Engineer: The target is a helix-turn-helix transcriptional regulator from Bifidobacteriaceae: MTTATISPKVAAQAESVSLQDIVTRNMKVAMTLRNVKQKDLANALGVDRSSISQKMTRRVAWSLEDIEKASDFFHVKPEALVAGHGFEPWTSGL

The starting minibinder is: SGAEAARNLAAAIKVYARLPKYRSTLSLDDVLRMYKRISRASASGSELRALEAMASVARTPVERFGLSKREAMEIIVEIASVLIEDD

Co-folded model of the target and the binder:
């Protein structure tokens, strides 16, 4: 992202749903569709199970590397994991 | 099986506990039914069946209980969150 200073008003409205919340939601849905458990995702991303649990509860952020590896694992474009418009991958292609 | 039924009930209790906003709207039995449909479809190995189950279950809060699509999504995401946990 090319940098620009975000005004306080824009930042206040953007706080309703963060990008990290969107990614976390998309991960949970993708895992459900593919019958993937947190343990399986941890193996695919090369991280400990505790790291996945912390990301799922928003204690630790998803990295760009996590998103790239997860998109490869699920066979989707990375954009599908960051899309913030509701009916994510599980409804959008229909 | 009795073990599968107990596991589903325990999971539904977890989901229900994480949805206090909806306790006046949904019963534990409603959550159990929704959890079981998604869990069974997910376990089938068919992404299409899982997608259909999630979409079908998402319609219930909107159609039966007058919830918004956003609220239905919150419920579905909480079911997914519990379902993807390791045993």
């Amino acid at each position: 992202m090319t940098t620009a200073t975000i005004s306080p008003k824009v930042a206040a409205q953007a706080e309703s749903v963060s990008l990290q919340d969107i990614v976390t939601r998309n991960m949970k849905v993708a895992m459900t569709l593919r019958n993937v458990k947190q343990k399986d995702l941890a193996n695919a991303l090369g991280v400990d199970r505790s790291s996945i649990s912390q990301k799922m509860t928003r204690r630790v952020a998803w990295s760009l590397e996590d998103i790239e590896k997860a998109s490869d694992f699920f066979h989707v474009k990375p954009e599908a994991l960051v899309a913030g418009h509701g009916f994510e991958p599980w409804t959008s292609g229909l | 099986s009795g073990a599968e039924a107990a596991r589903n009930l325990a999971a539904a209790i977890k989901v229900y506990a994480r949805l206090p906003k909806y306790r006046s709207t949904l019963s534990l039995d409603d959550v159990l039914r929704m959890y079981k449909r998604i869990s069974r479809a997910s376990a089938s190995g068919s992404e299409l069946r899982a997608l259909e189950a999630m979409a079908s279950v998402a319609r219930t809060p909107v159609e039966r209980f007058g919830l918004s699509k956003r609220e239905a999504m919150e419920i579905i995401v909480e079911i997914a969150s519990v379902l993807i946990e390791d045993d």

Analyst: Every structure and binding outcome here comes from prediction rather than measurement.

Engineer: Suppose the binder takes Leu51Val and Ile84Lys. What happens to binding?

Analyst: Predicted binding falls sharply. In the starting binder, Leu51 rests against the target's Leu33 and Leu94, and Ile84 against its Lys28, Met31 and Met56. The mutant cannot be placed reliably. A charge beside those methionines is plausibly costly, but either swap could be responsible.

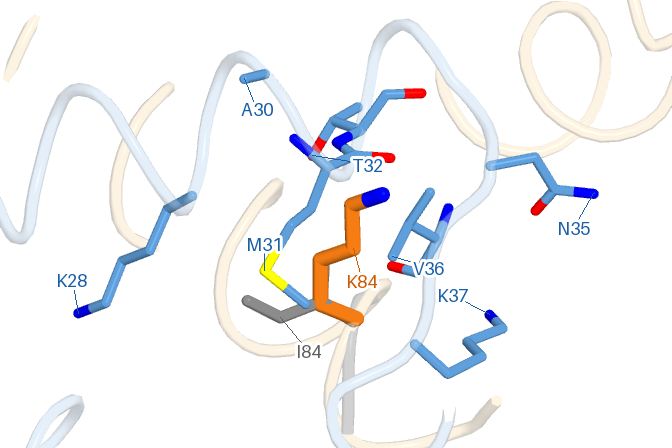
Ile84Lys overlaid on the earlier pose, with the old side chain gray, the new one orange, and target residues including Lys28 and Met31 blue. Dashes in these pictures mark polar contacts in a single prediction; some don't hold up in repeat predictions, and the text doesn't count them.

Engineer: Hypothetically, would Ala58Gly with Ile84Met make binding worse or better?

Analyst: Far worse, by prediction. Gly58 nearly loses alanine's contact with target Trp90. Met84 keeps the backbone hydrogen bond to target Gln38 and stays against Met31, but trades Lys28 and Met56 for Thr32 and Val36. Being hydrophobic may not be enough here without a matching shape.

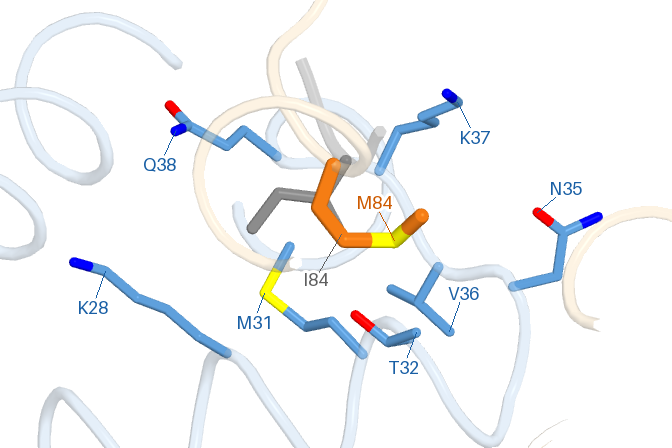
Ile84Met beside target Lys28, Met31, Thr32, Val36 and Gln38.

Engineer: Do Glu47Val and Met54Ile reduce the binder's hold?

Analyst: No, the predicted hold is about the same. Val47 gives up glutamate's salt bridge to target Arg34 but lies against both Arg34 and Leu33. Binder residue 54 leaves target Val29, Thr32 and Leu33 for Pro89. The new nonpolar contacts may offset the losses.

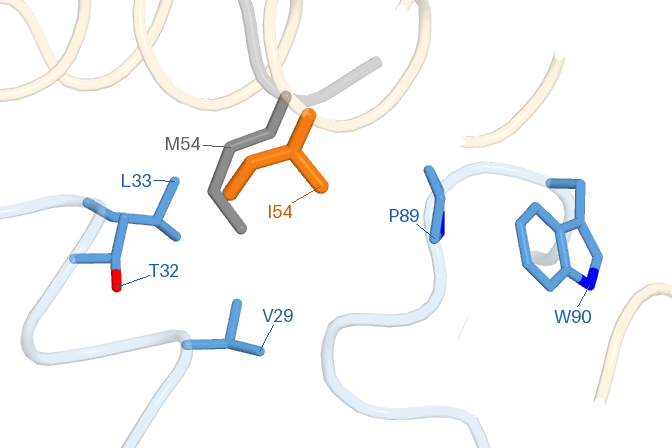
Met54Ile among target Val29, Thr32, Leu33 and Pro89.

Engineer: True or false: Lys69Ser makes it a weaker binder.

Analyst: False; predicted binding barely shifts. Neither lysine nor serine at this helix 4 position makes a lasting target contact. The starting design remains the current lead.

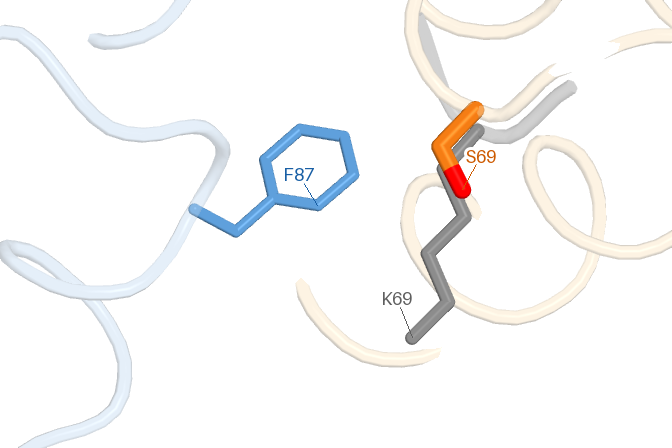
Lys69Ser with target Phe87.

Engineer: Would Arg7Phe and Ala43Leu be worth keeping?

Analyst: No, predicted binding declines steeply. The binder's Arg7, in helix 1, has no stable target contact, and its Ala43, in helix 2, only grazes target Asn35. The mutant has no dependable bound arrangement, so contacts don't explain the loss.

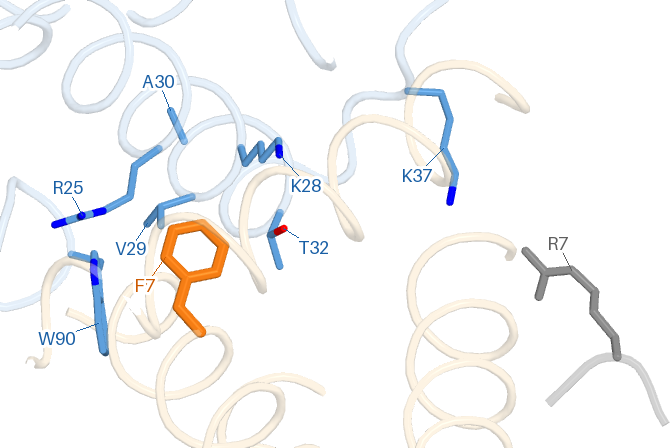
Arg7Phe overlaid on the earlier pose, with target Arg25, Lys28, Val29 and Trp90.

Engineer: What happens to binding if I introduce Val77Leu?

Analyst: Predicted binding increases, making this the current lead. Both side chains lean on target Arg25 from helix 4. Elsewhere, binder Leu51 and Met54 gain target Phe87 and binder Ala58 gains target Pro89, while binder Ala80 eases off target Lys28. The longer leucine may adjust how the helices sit, bringing helix 3 against the target's nonpolar patch.

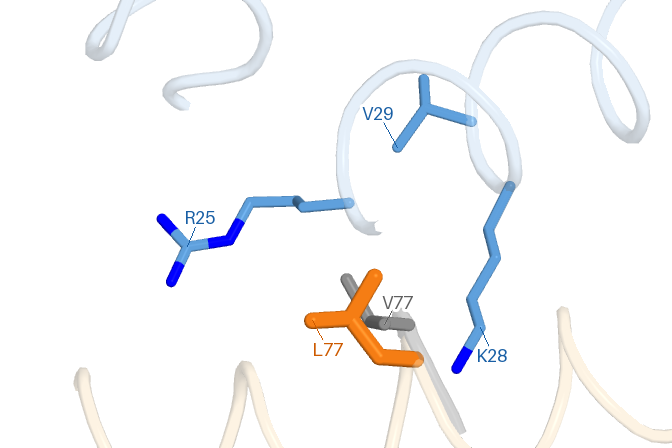
Val77Leu beside target Arg25, Lys28 and Val29.

Engineer: Would Asp86Arg make that lead worse or better?

Analyst: Neither, in the prediction. Asp86, in the binder's tail, forms a salt bridge with target Arg49 and a hydrogen bond to the backbone of target Lys39. Arginine loses both, but binder Asp87 takes over the bridge and binder Ser42 bonds to target Asn35, which may compensate.

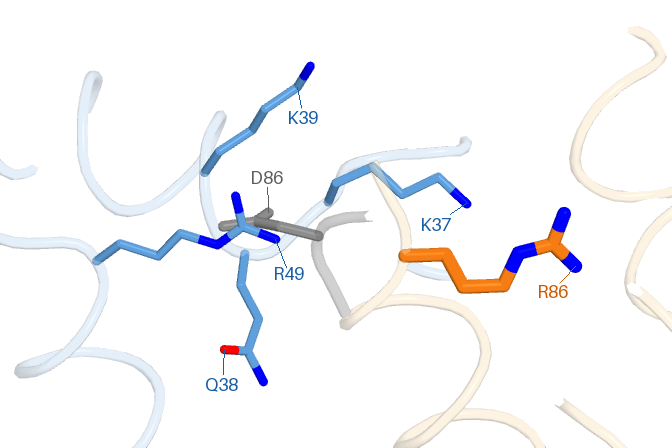
Asp86Arg near target Lys37, Lys39 and Arg49.

Engineer: Does Glu47Val with Asp86Gln loosen the hold?

Analyst: Yes, the predicted hold is greatly reduced. The salt bridges to target Arg34 and Arg49 both go, the binder shifts, and its Leu51 loses target Leu33, Phe87 and Leu94. Removing both acidic anchors may be too much in this setting.

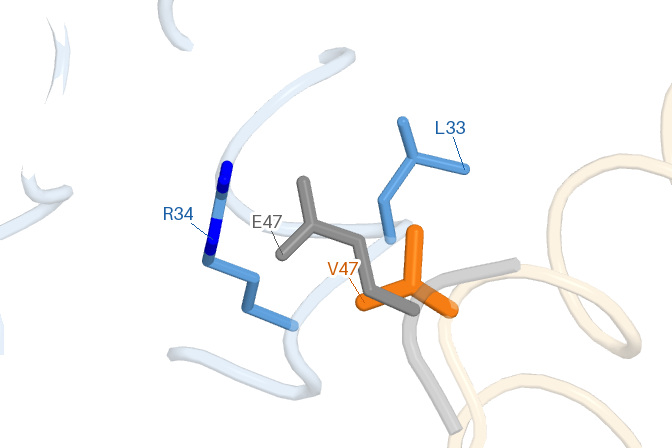
Glu47Val beside target Leu33 and Arg34.

Engineer: True or false: Ala58Leu weakens binding.

Analyst: True, it is predicted to be weaker. Alanine in helix 3 fits against target Pro89, whereas leucine reaches target Phe87 and Thr91. Despite gains elsewhere, binder Ala55 and Arg59 also lose Pro89, suggesting that the extra bulk spoils a close fit.

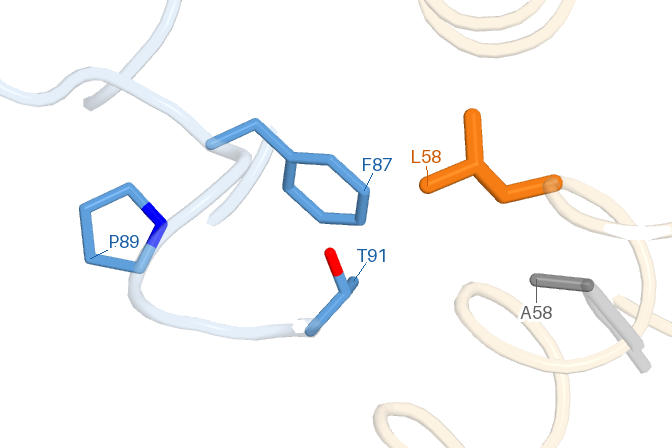
Ala58Leu with target Phe87, Pro89 and Thr91.

Engineer: If Glu52Val and Ser81Glu were adopted, would they be worth keeping?

Analyst: No, computed binding declines. Binder position 52 has no persistent target contact either way. Glu81 replaces serine's hydrogen bond to target Lys28 with a salt bridge. Such a pair may not repay the cost of shedding water, though the two swaps can't be separated.

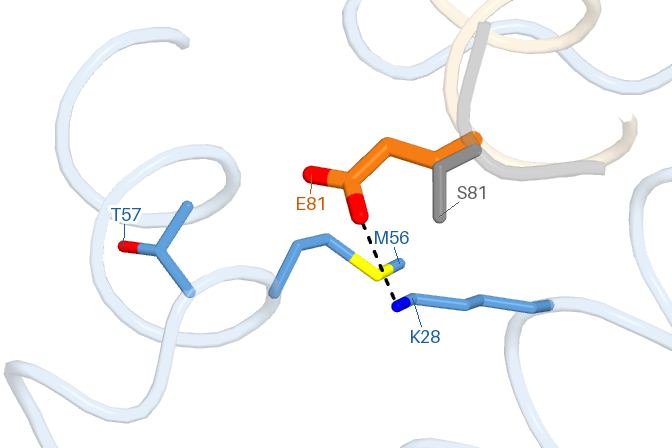
Ser81Glu near target Lys28, Met56 and Thr57.

Engineer: Say I introduce Arg23Gln and Ala58Gly. What does binding do?

Analyst: Predicted binding stays about level. Binder position 23 lies in a loop that doesn't engage the target. Gly58 gives up target Pro89, and binder Leu51 and Met54 shed some packing. The contacts don't explain why this costs so little.

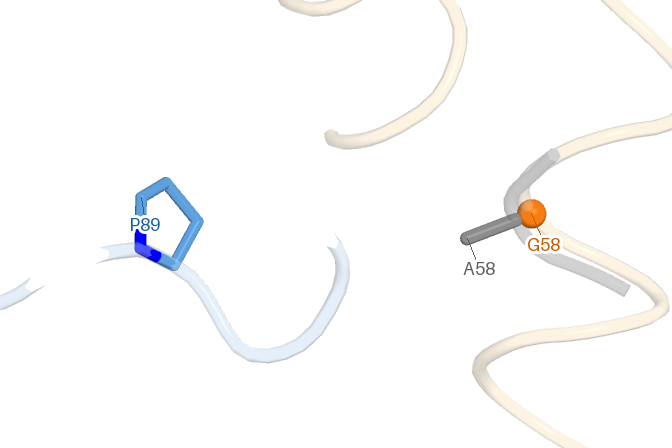
Ala58Gly beside target Pro89.

Engineer: Would Ile84Phe with Glu85Gln bind worse or better?

Analyst: Much worse, by prediction, with no trustworthy placement. Binder Glu85 only brushes target Lys37 and Gln38, whereas Ile84 nestles among target Lys28, Met31 and Met56. An aromatic ring may be too large there, although its effect isn't isolated.

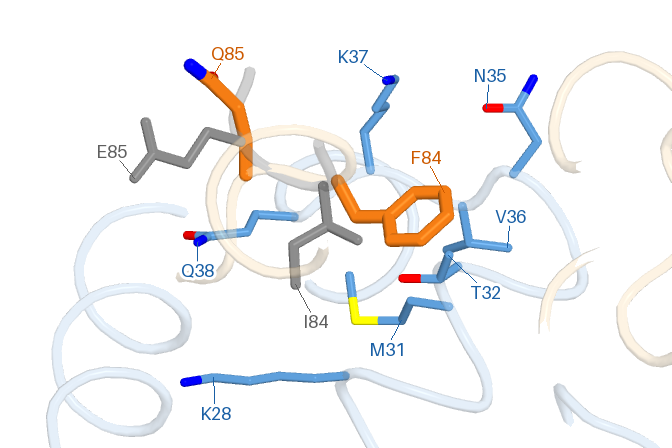
Ile84Phe and Glu85Gln overlaid on the earlier pose, with target Lys28, Met31, Lys37 and Gln38.

Engineer: Do Ile13Lys and Asp86Gln reduce the hold?

Analyst: No, the predicted hold becomes firmer, and both join Val77Leu in the current lead. Binder position 13, in helix 1, has no steady target partner before or after. Gln86 loses aspartate's bonds, but target Arg49 now pairs with binder Asp87 and the backbone of Glu85, and binder Ser42 bonds to target Asn35. Asp86Arg shows much of this rearrangement without a gain, so the explanation is incomplete.

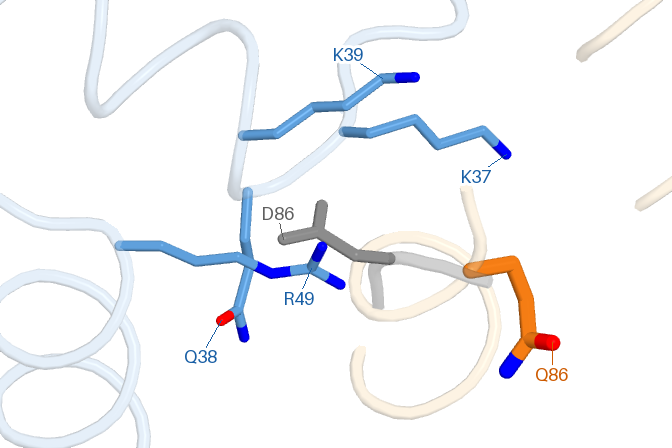
Asp86Gln near target Lys37, Lys39 and Arg49.

Engineer: True or false: Glu47Trp with Ser81Tyr makes a weaker binder.

Analyst: True, far weaker as modelled. Trp47 touches target Leu33 and Arg34 but cannot form the salt bridge. Tyr81 reaches target Met56 and Thr57 but loses the hydrogen bond to Lys28. Binder helix 3 also loses contacts with target Phe87 and Pro89, perhaps because the rings wedge the surfaces apart.

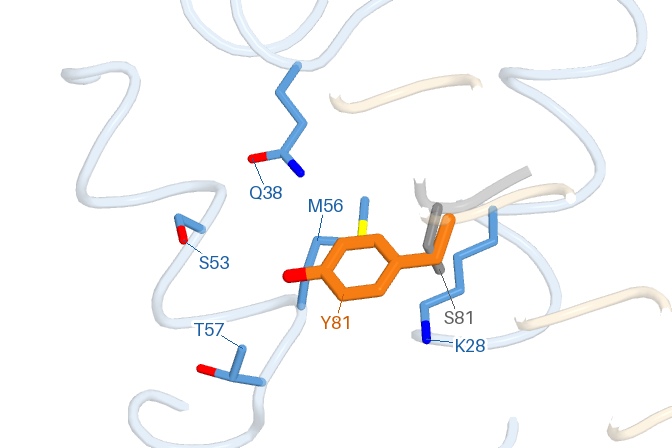
Ser81Tyr among target Lys28, Met56 and Thr57.

Engineer: Are Glu47Ile and Ala80Leu worth adopting?

Analyst: No, predicted binding drops heavily. Ile47 exchanges the bridge to target Arg34 for broader packing, and Leu80 presses on target Arg25, Lys28 and Val29, where alanine makes little contact. The binder moves, and its Ser42 loses hydrogen bonds to target Thr32 and Asn35. Added bulk may be forcing a poorer fit.

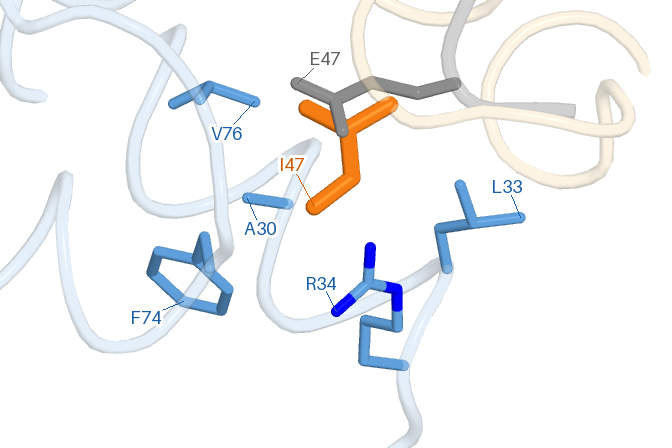
Glu47Ile with the old binder overlaid on the new pose, near target Leu33, Arg34, Phe74 and Val76.

Engineer: What happens with Leu51Arg and Ala55Val?

Analyst: Expected binding stays roughly put. In helix 3, Arg51 keeps target Leu33 but loses Phe87 and Leu94, while Val55 keeps target Pro89 and adds Phe87. One swap may cover for the other.

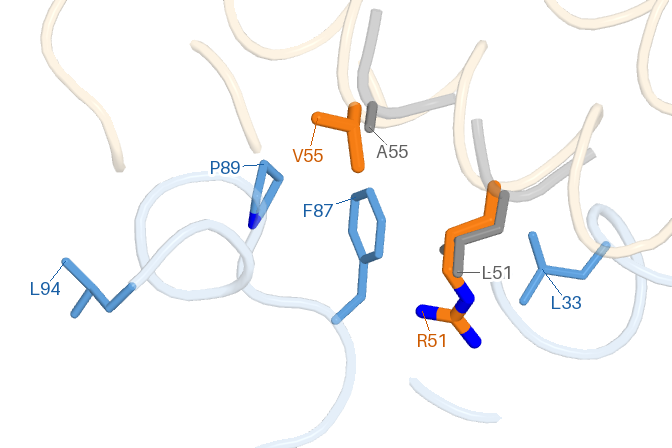
Leu51Arg and Ala55Val with target Leu33, Phe87, Pro89 and Leu94.

Engineer: Hypothetically, is Ala55Thr with Ile84Val worse or better?

Analyst: Neither, as computed. Thr55 still meets target Pro89. Val84 keeps target Met31 and the backbone bond to Gln38, though its packing against Lys28, Gln38 and Met56 disappears. Valine, branched like isoleucine, may preserve enough of the fit.

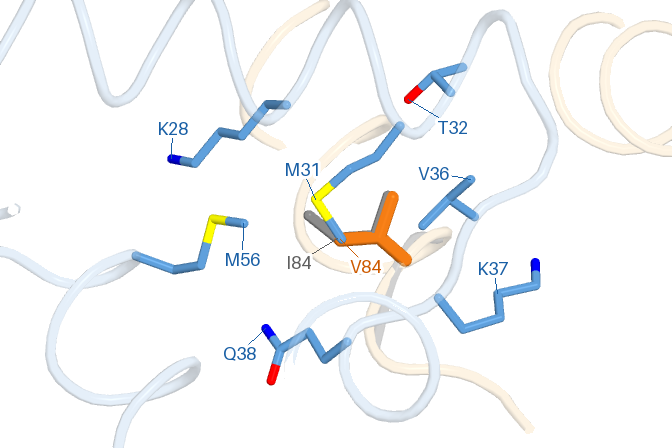
Ile84Val among target Lys28, Met31, Gln38 and Met56.

Engineer: Does pairing Leu83Val with Ile84Val reduce the hold?

Analyst: Yes, the predicted hold is reduced. The backbone bonds to target Lys37 and Gln38 survive, but Val84 again packs less, and hydrogen bonds from binder Ser42 to target Asn35 and binder Ser81 to target Lys28 vanish. Since Val84 is tolerated alongside Thr55, I suspect Val83 or the combination; adjacent valines tend to destabilize a helix.

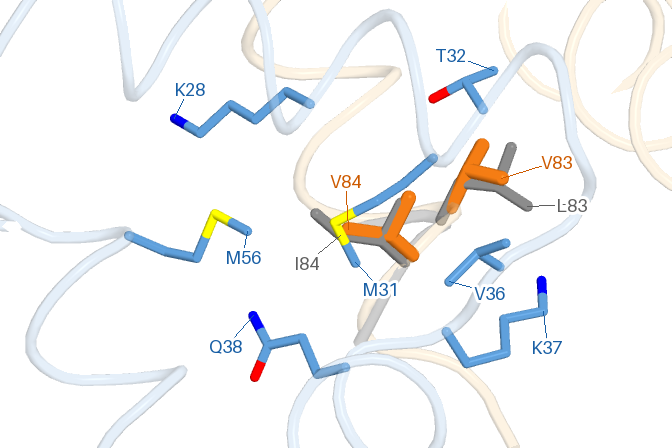
Ile84Val and Leu83Val beside target Met31, Lys37 and Gln38.

Engineer: True or false: Glu47Val with Leu51Ser weakens binding.

Analyst: False, it is predicted to bind more strongly and becomes the current lead. Val47 keeps target Leu33 without the Arg34 bridge. Ser51 trades leucine's packing for a hydrogen bond to the backbone of target Trp90. Binder Met54 moves from target Phe87 to Trp90, and binder Lys69 and Arg70 pick up Phe87, while some contacts with target Pro89 go. Valine appears at 47 in earlier mutants without a gain, so the small serine may be letting this target segment resettle, though no mutant isolates it.

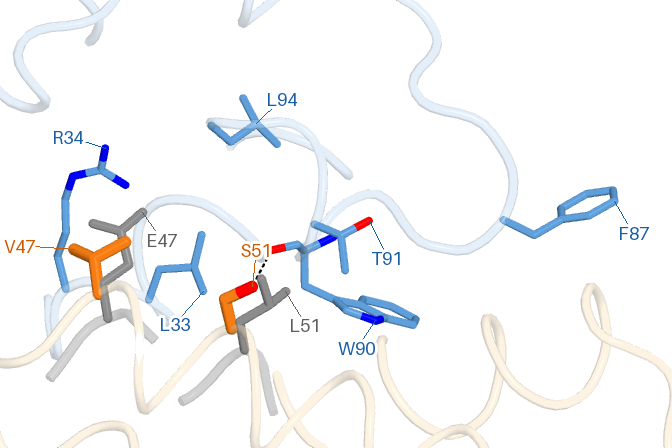
Leu51Ser and Glu47Val with target Leu33, Arg34, Phe87 and Trp90.

Engineer: Which design is best overall?

Analyst: That one, carrying Ile13Lys, Glu47Val, Leu51Ser, Val77Leu and Asp86Gln. Its predicted binding is far better than the start's, and its interface is modelled with confidence: SGAEAARNLAAAKKVYARLPKYRSTLSLDDVLRMYKRISRASASGSVLRASEAMASVARTPVERFGLSKREAMEIILEIASVLIEQD

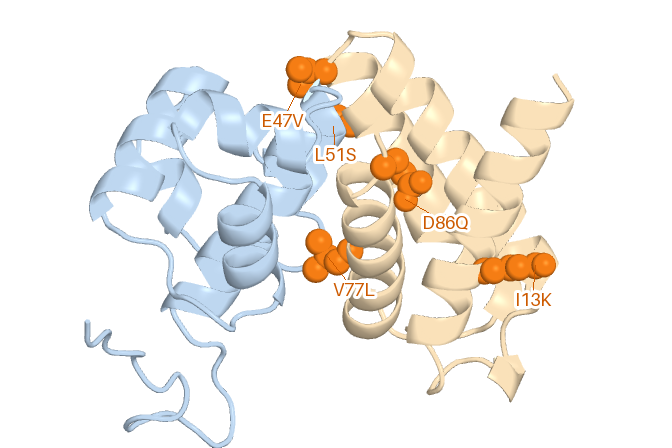
The final complex, with the target pale blue, the binder pale orange, and side chains that differ from the start as orange spheres.

Engineer: So what does this target want from a binder?

Analyst: Along helix 4, the predictions favor leucine at 77 against target Arg25, the only gain traced to a single swap, and serine at 81 bonding to target Lys28. They favor a branched aliphatic residue at 84 against target Met31, with the nearby binder backbone bonding to target Lys37 and Gln38. An acidic tail residue, at 86 or 87, suits target Arg49.

From helices 2 and 3, they favor Ser42 bonding to the backbone of target Thr32, and modest nonpolar side chains at 47 and 50 against target Leu33. Ser51, Met54 and Ala58, joined by Met73 from helix 4, gather around target Trp90.

They disfavor leucine at 58, and mutants carrying lysine, methionine or phenylalanine at 84, or larger residues at 80 or 81, though all but the first come with a second swap. Context also counts: Glu47Val with Asp86Gln is predicted to bind far worse in one setting, yet both belong to the best design once Lys13 and Ser51 are present.